The binder covered a mostly helical stretch of an N-acetyltransferase from Bradyrhizobium, a surface where aromatic and aliphatic side chains sit among charged ones, bordered by loops and a bit of strand.

Target sequence: MTQRRIIYGESADMCRWAAATIGAGGGFSSDAHAIGMEVDGEIVAVTVWNCFETHNCLMSIASDGSKRWMTREFLFRSFAYPYIQLGLPRTTTKSDERNLPSIRLAHHLGYREEGRLRKAAPGGRGDIVFGMLKEECRWIDRRFAEIAAKAEREVQNG

Starting minibinder, 64 residues: MNNEVDKKDVEKPGQIIEVDGKPYRIVRIVAKAPKSEFSDPPPAVVVAEDEDGKRHVFLLFLRD

The predicted pose of the binder on its target:
């Protein structure tokens, strides 16, 4: 029997796991928040959000290389936080231009390429910048998202 | 950022919930989604007031 659990409230630990997993020796910025997915006591994926702005944040998913994390529940929670709770109109993710698995994942999730950052990756390589608009996200219920957006407008500075 | 709360605590306006260790009073329950394969615990959107009277919109996940 497979036991799945979403990990909340452990952002520092989750960010450390994510950084180690993707090989980012410098870690994530101090504003980072994260959730994780645990299967049978093992962390299999972490979603990190950081670099929050009025209309955007960065979003990164680190995984153990399996597809066990790619459940509707984990994807819903990963995108619901920026789009529903924070009410952001978009998110951004970046991939080293030679990291084909990461690039394929970004496209699979529904991200679109928006640009390239020259020499932003190790070895003089560039990063590919991807973006997704809230209305393009297929991982959240659109009716639910529209109701939440109305509440955000009514609160104004919530 | 722990937005999972007990379902019994999100049934009507006026109830007090805790989000990340801080108390909020529910002003309005905007929507509840039914339990599904990707929404367990099921999500709810609420408007709640903090101790200073400032209103927030929360996406909560309602534990049985």
């Amino acid at each position: 029997m497979t036991q799945r659990r979403i990990i909340y409230g452990e952002s520092a630990d989750m960010c450390r796991w994510a950084a180690a997993t993707i090989g980012a020796g410098g870690g994530f910025s101090s504003d980072a928040h994260a959730i994780g997915m645990e299967v049978d006591g093992e962390i299999v994926a972490v979603t990190v959000w950081n670099c929050f702005e009025t209309h955007n944040c960065l979003m990164s998913i680190a995984s153990d290389g399996s597809k066990r994390w790619m459940t509707r529940e984990f994807l819903f929670r990963s995108f619901a936080y920026p789009y529903i709770q924070l009410g952001l109109p978009r998110t951004t993710t970046k991939s080293d231009e030679r990291n084909l698995p990461s690039i394929r994942l970004a496209h699979h999730l529904g991200y679109r390429e928006e640009g390239r950052l020259r020499k932003a990756a190790p070895g003089g390589r560039g990063d590919i910048v991807f973006g997704m608009l809230k209305e393009e996200c297929r991982w959240i219920d659109r009716r639910f998202a529209e109701i939440a957006a109305k509440a955000e407008r009514e609160v104004q500075n919530g | 950022m722990n937005n999972e709360v007990d379902k019994k605590d999100v049934e009507k306006p006026g109830q007090i919930i805790e989000v990340d260790g801080k108390p909020y009073r529910i002003v309005r329950i905007v929507a509840k989604a039914p339990k599904s394969e990707f929404s367990d615990p099921p999500p709810a959107v609420v408007v709640a007031e903090d101790e200073d009277g400032k209103r927030h919109v929360f996406l909560l996940f309602l534990r049985d």

Every structure and every effect on binding described here was computed, and none was measured. At each step, mutations were made in the best design so far, called the reference, and the variant was compared with it. The first reference was the starting design, which the model could not place on the target with confidence.

## Step 1: P34E

Predicted binding with P34E improved greatly, and the variant became the reference. The binder now had a credible pose, yet its new Glu34, in a loop, made no consistent contact with the target. Removing proline's backbone constraint may have let the loop settle differently, but the contacts did not explain the gain.

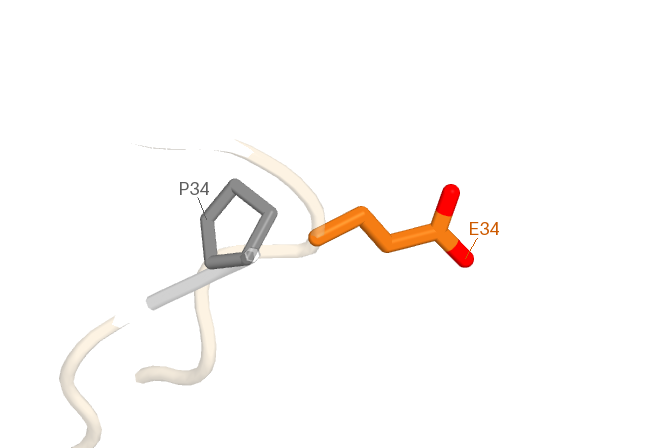
P34E, with no target residue near enough to draw; close-ups show the old side chain in gray, the new one in orange and target residues in blue. These views use one predicted model apiece and draw its polar contacts as dashes; the text goes by what most predictions agree on, which may be fewer bonds.

## Step 2: F61D

From what the model said, F61D likely diminished binding severely. The binder's Phe61, on its fifth strand, had rested against the target's Phe76 and Arg77, and with aspartate there was no reliable pose. A nearby arginine might seem to invite an acid, but a small charged group probably could not replace the ring's broad nonpolar face.

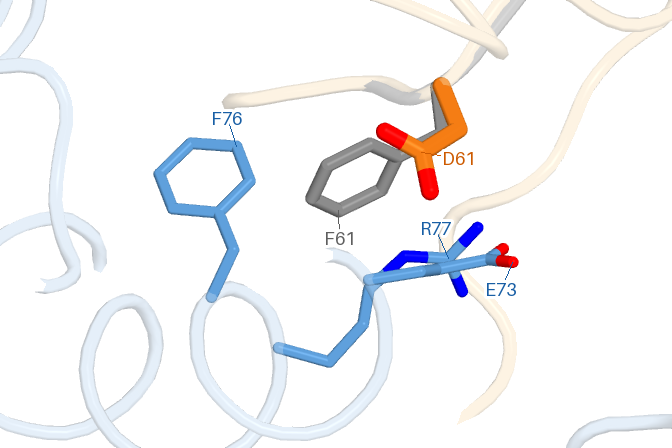
F61D laid onto the earlier design's pose, with target Glu73, Phe76 and Arg77.

## Step 3: F61Y

As a variant of the reference, F61Y was predicted to be a far weaker binder. Tyrosine kept the ring that had met the target's Phe76 and Arg77 and added only a hydroxyl, yet the pose became uncertain. The site may have lacked room or a partner for that polar tip.

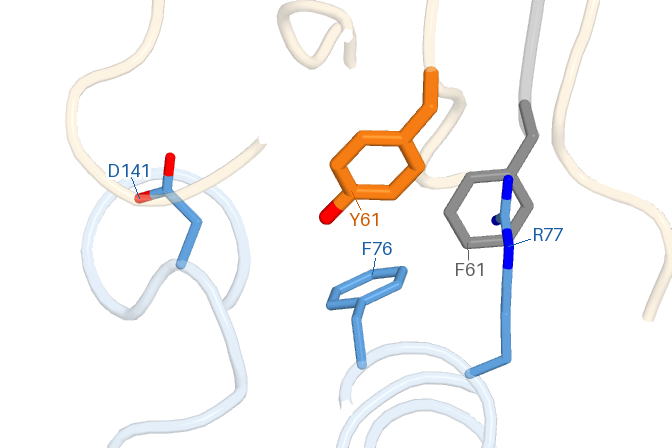
F61Y with target Phe76, Arg77 and Asp141.

## Step 4: N2H

The model's call for N2H was that binding went down. Near the binder's N-terminus, histidine lay against the target's Tyr8 just as asparagine had. The neighboring binder residue, Met1, gained contact with Tyr8 but lost it with the target's Gln85, perhaps a poor trade.

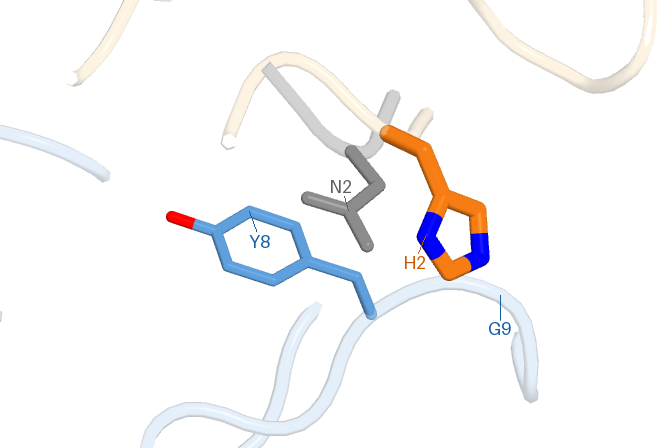
N2H beside target Tyr8 and Gly9.

## Step 5: F61N

F61N was computed to be much weaker than the reference. Asparagine carries no charge, but it too left the binder without a dependable pose. All three replacements had added polarity, suggesting that the target's Phe76 and the stem of its Arg77 preferred a wholly nonpolar neighbor.

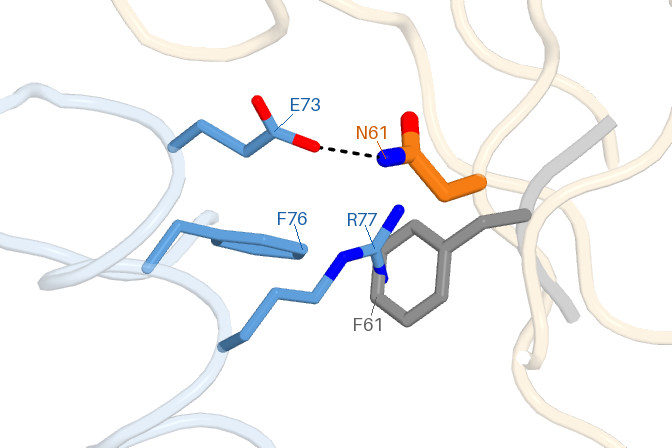
F61N with target Glu73, Phe76 and Arg77.

## Step 6: P43Q

The complex bearing P43Q was likely far looser than the reference complex. Pro43, on the binder's fourth strand, had touched two target rings, Phe76 and Phe144. With glutamine the model could not settle on a pose, plausibly because a polar amide was a poor match for such greasy surroundings.

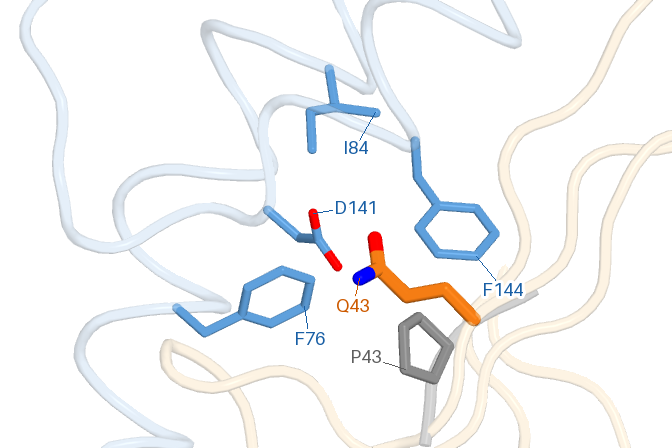
P43Q among target Phe76, Ile84, Asp141 and Phe144.

## Step 7: P43L

Predicted binding with P43L improved, and this variant took over as the reference. Leucine met the same target residues as proline, Phe76 and Phe144. Its larger hydrocarbon side chain probably filled the space against the two rings more fully, without bringing in a polar group as glutamine had.

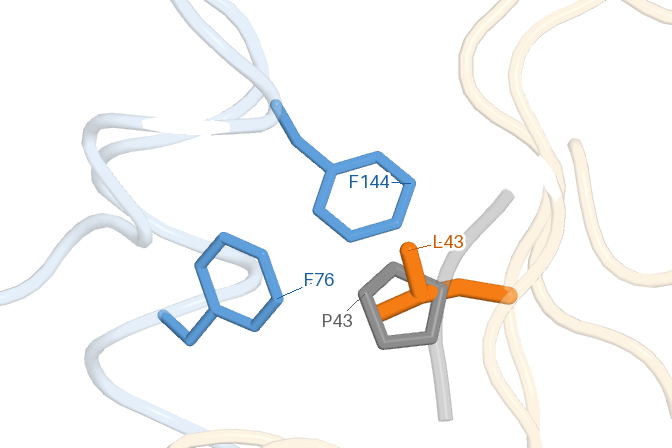
P43L with target Phe76 and Phe144.

## Step 8: A31V/F38W

According to the model, A31V/F38W likely cut binding sharply. On the binder's third strand, Val31 kept alanine's contact with the target's Ile147 and added Phe144. In the binder's loop, Phe38 had nestled against the target's Phe76, Trp139, Ile140 and Asp141, with a backbone-to-backbone hydrogen bond to Glu73. Trp38 only grazed Phe76, Arg138, Trp139 and Asp141.

A new hydrogen bond from the binder's Asn3 to the target's Gln85 did not compensate. Tryptophan may have been too bulky, though neither mutation was tried alone.

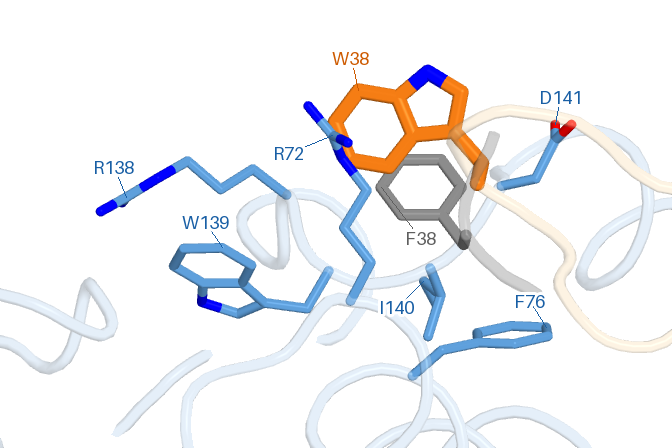
F38W with target Arg72, Phe76, Arg138, Trp139, Ile140 and Asp141.

## Step 9: N2D/A31L

The N2D/A31L variant was expected to bind far more weakly than the reference. The binder's Asn2 had leaned on the target's Tyr8, and its Ala31 on Ile147. With a new charge at one site and more bulk at the other, no trustworthy pose emerged, and this step could not separate the two effects.

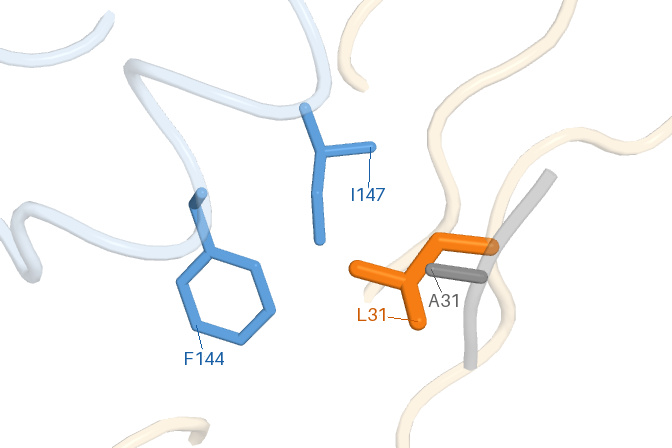
A31L near target Phe144 and Ile147.

## Step 10: N2W/R55L

For N2W/R55L, the call was that predicted binding fell steeply. The binder's Trp2 reached beyond the target's Tyr8 to Ile35, Trp49 and Tyr81, while Leu55, on the fifth strand, kept arginine's contact with the target's Val155. The binder's Met1 and Pro41 also picked up the target's His33 and Arg77, respectively.

However, Met1 left the target's Gln85, the binder's Glu4 lost its salt bridge to Arg77, and its Glu37 lost a backbone hydrogen bond to Arg72. The new packing seemed to come at the expense of polar anchors, although neither mutation could be singled out.

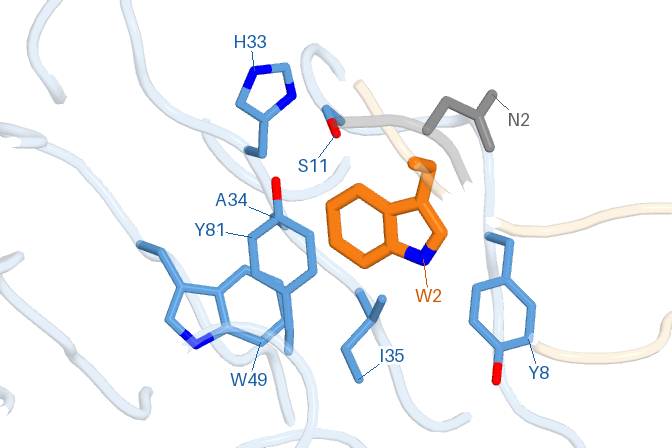
N2W, with the old binder laid onto the new pose, amid target Tyr8, Ser11, His33, Ala34, Ile35, Trp49 and Tyr81.

## Step 11: E4G/S36V

E4G/S36V came out much weaker than the reference in the model, with no convincing pose. Glu4, on the binder's first strand, had touched the target's Tyr8 and formed the salt bridge with Arg77. Ser36, in the binder's loop, had hydrogen-bonded to the target's Asp141. Glycine and valine lack those polar groups, so either loss could have mattered.

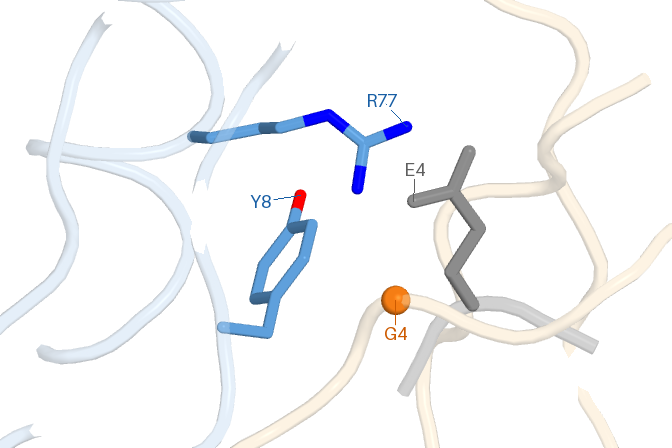
E4G with target Tyr8 and Arg77.

## Step 12: N2D

The complex with N2D was likely much looser than the reference complex. Swapping an amide for a similarly sized acid beside the target's Tyr8 was enough to make the pose uncertain, perhaps because the charge was unwelcome there. N2D alone could therefore account for step 9, leaving the effect of A31L unknown.

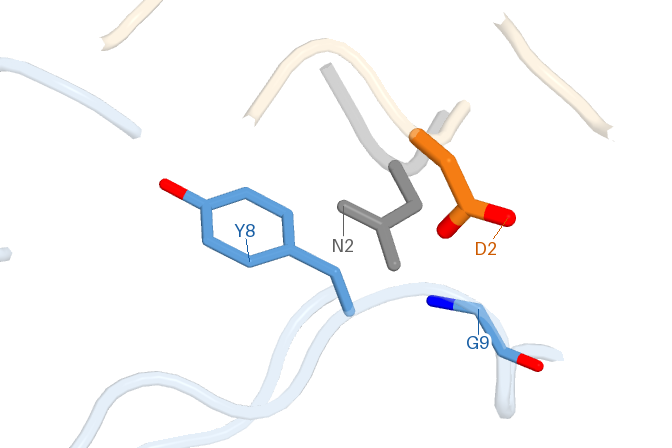
N2D beside target Tyr8 and Gly9.

## Step 13: V45I

Predicted binding with V45I held about level, and the reference stayed as it was. On the binder's fourth strand, isoleucine covered the same target residues as valine: Phe144, Ile147 and Ala148. This nonpolar patch apparently accepted an extra carbon without rewarding it. Elsewhere, the binder's Phe38 lost touch with the target's Trp139.

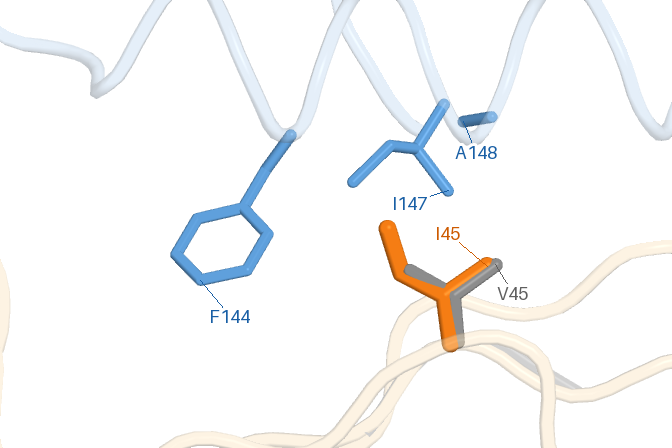
V45I against target Phe144, Ile147 and Ala148.

## Step 14: E37D

The model indicated that E37D likely reduced binding a great deal. The binder's Glu37 had made a backbone hydrogen bond with the target's Arg72, whereas Asp37 hardly reached that residue. Next door, the binder's Phe38 lost the target's Asp141 and its Ser39 lost Phe76. Since the charge was unchanged, the shorter side chain may have altered how the whole loop sat.

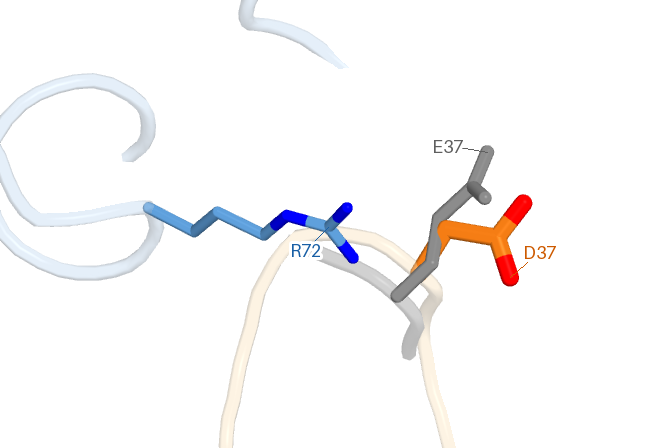
E37D near target Arg72.

## Step 15: L43A

As a variant of the reference, L43A was a weaker binder in the prediction. Alanine still touched the target's Phe144 but no longer reached Phe76. Together with steps 6 and 7, this suggested that binder position 43 needed a side chain both nonpolar and large enough to span the two rings.

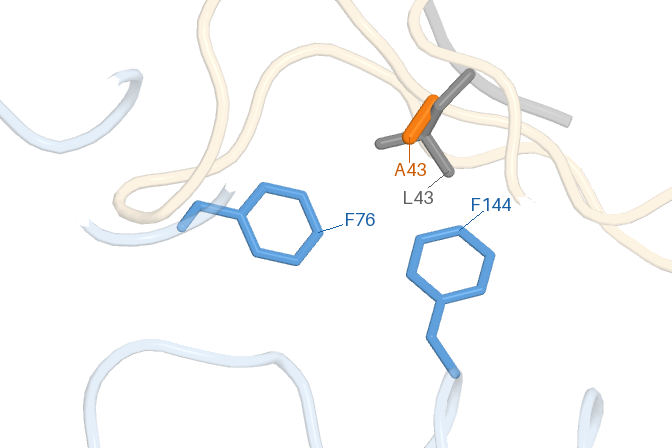
L43A with target Phe76 and Phe144.

## Step 16: S36P

The computed call for S36P was that binding dropped a long way, leaving no clear pose. Proline removed the binder hydroxyl available to bond with the target's Asp141. It also removed a backbone NH and restricted the loop, so chemistry and shape may both have contributed.

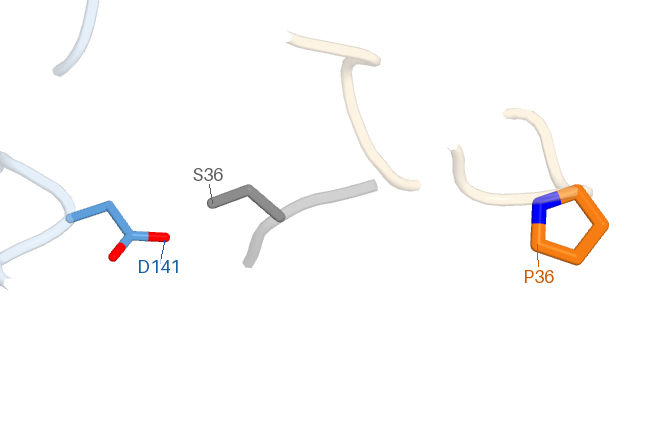
S36P laid onto the earlier design's pose, with target Asp141.

## Step 17: S36D

Against the reference, S36D was predicted to be far weaker, again without a reliable pose. It put an acid where the binder's serine had bonded to the target's Asp141, inviting repulsion. Valine (alongside E4G), proline and aspartate all lacked serine's hydroxyl, which pointed to the value of a small hydrogen-bond donor here.

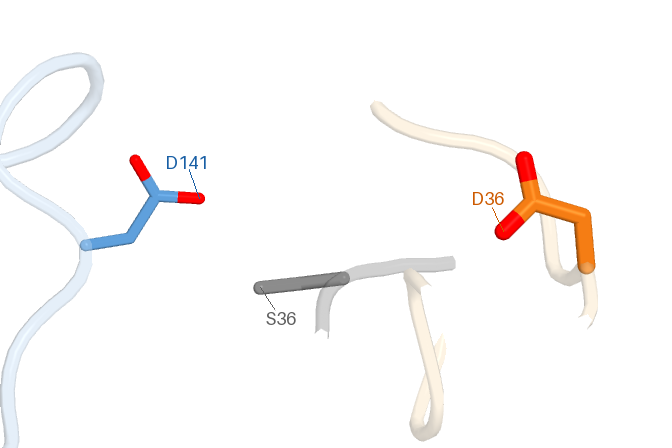
S36D laid onto the earlier design's pose, with target Asp141.

## Step 18: E4Q

The complex carrying E4Q was likely looser than the reference complex. The binder's Gln4 still hydrogen-bonded to the target's Arg77, but the salt bridge and the packing against Tyr8 were gone. With the side chain's length preserved, the loss suggested that the negative charge itself was useful.

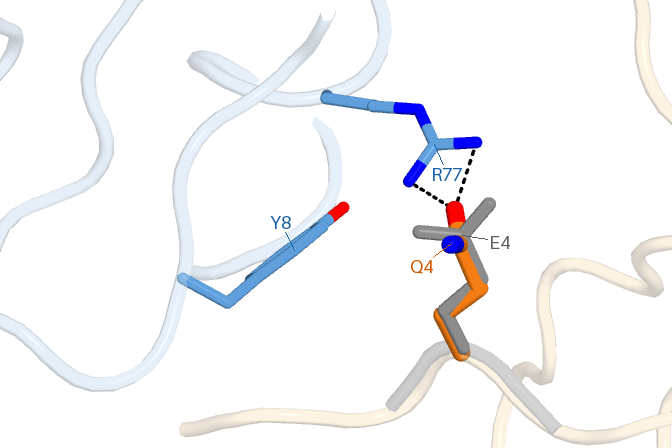
E4Q with target Tyr8 and Arg77.

## Step 19: P41L/V45I

Predicted binding with P41L/V45I improved, and both mutations were kept. In the binder's loop, Leu41 only brushed the target's Glu73 and Arg77, as proline had. Ile45 lay against the target's Phe144 and Ala148, but both it and the binder's Val30 lost Ile147. New hydrogen bonds joined the binder's Ser39 and the backbone of its Asp40 to the target's Glu73, and its Glu4 to Tyr8.

V45I alone had made little difference, so the gain probably came from P41L or the combination. Releasing the proline may have let the loop approach Glu73 more closely.

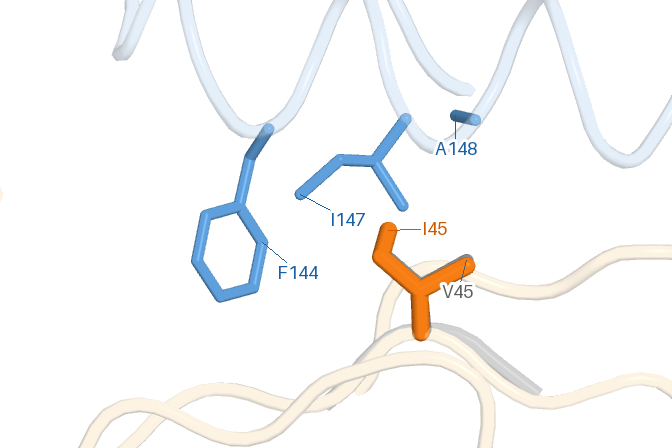
V45I, from the P41L/V45I variant, with target Phe144, Ile147 and Ala148.

## What the target wants

The best design was the one from step 19. It carried P34E, P41L, P43L and V45I, had a confident modelled interface, and was predicted to bind far better than the start.

Final sequence: MNNEVDKKDVEKPGQIIEVDGKPYRIVRIVAKAEKSEFSDLPLAIVVAEDEDGKRHVFLLFLRD

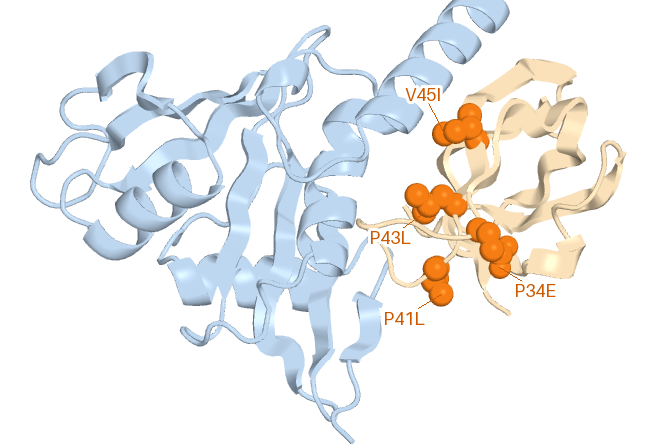
The whole final complex, with the target in pale blue, the binder in pale orange and side chains that differ from the start as orange spheres.

The predictions favored a closely fitted nonpolar core around the target's Phe76 and Phe144: phenylalanine at binder position 61, leucine at 43, valine or isoleucine at 45 and, on less direct evidence, phenylalanine at 38. The binder's Val30, Ala31, Ala33, Val47, Val57 and Leu59 extended this packing over the target's helices, though none was tested alone.

Around that core, the model favored the binder's Glu4 pairing with the target's Arg77, Asn2 beside Tyr8, Glu37 by Arg72, and serine at 36, although its bond to Asp141 was not evident in the final design. It also preferred glutamate to proline at 34 and, alongside Ile45, leucine to proline at 41, probably for the sake of loop shape.

The changes to avoid, by these predictions, were added polarity at binder positions 43 and 61, shrinking 43 or 37, neutralizing 4, aspartate or histidine at 2, and aspartate or proline at 36. Even a substitution as mild as an added hydroxyl could cost the modelled pose.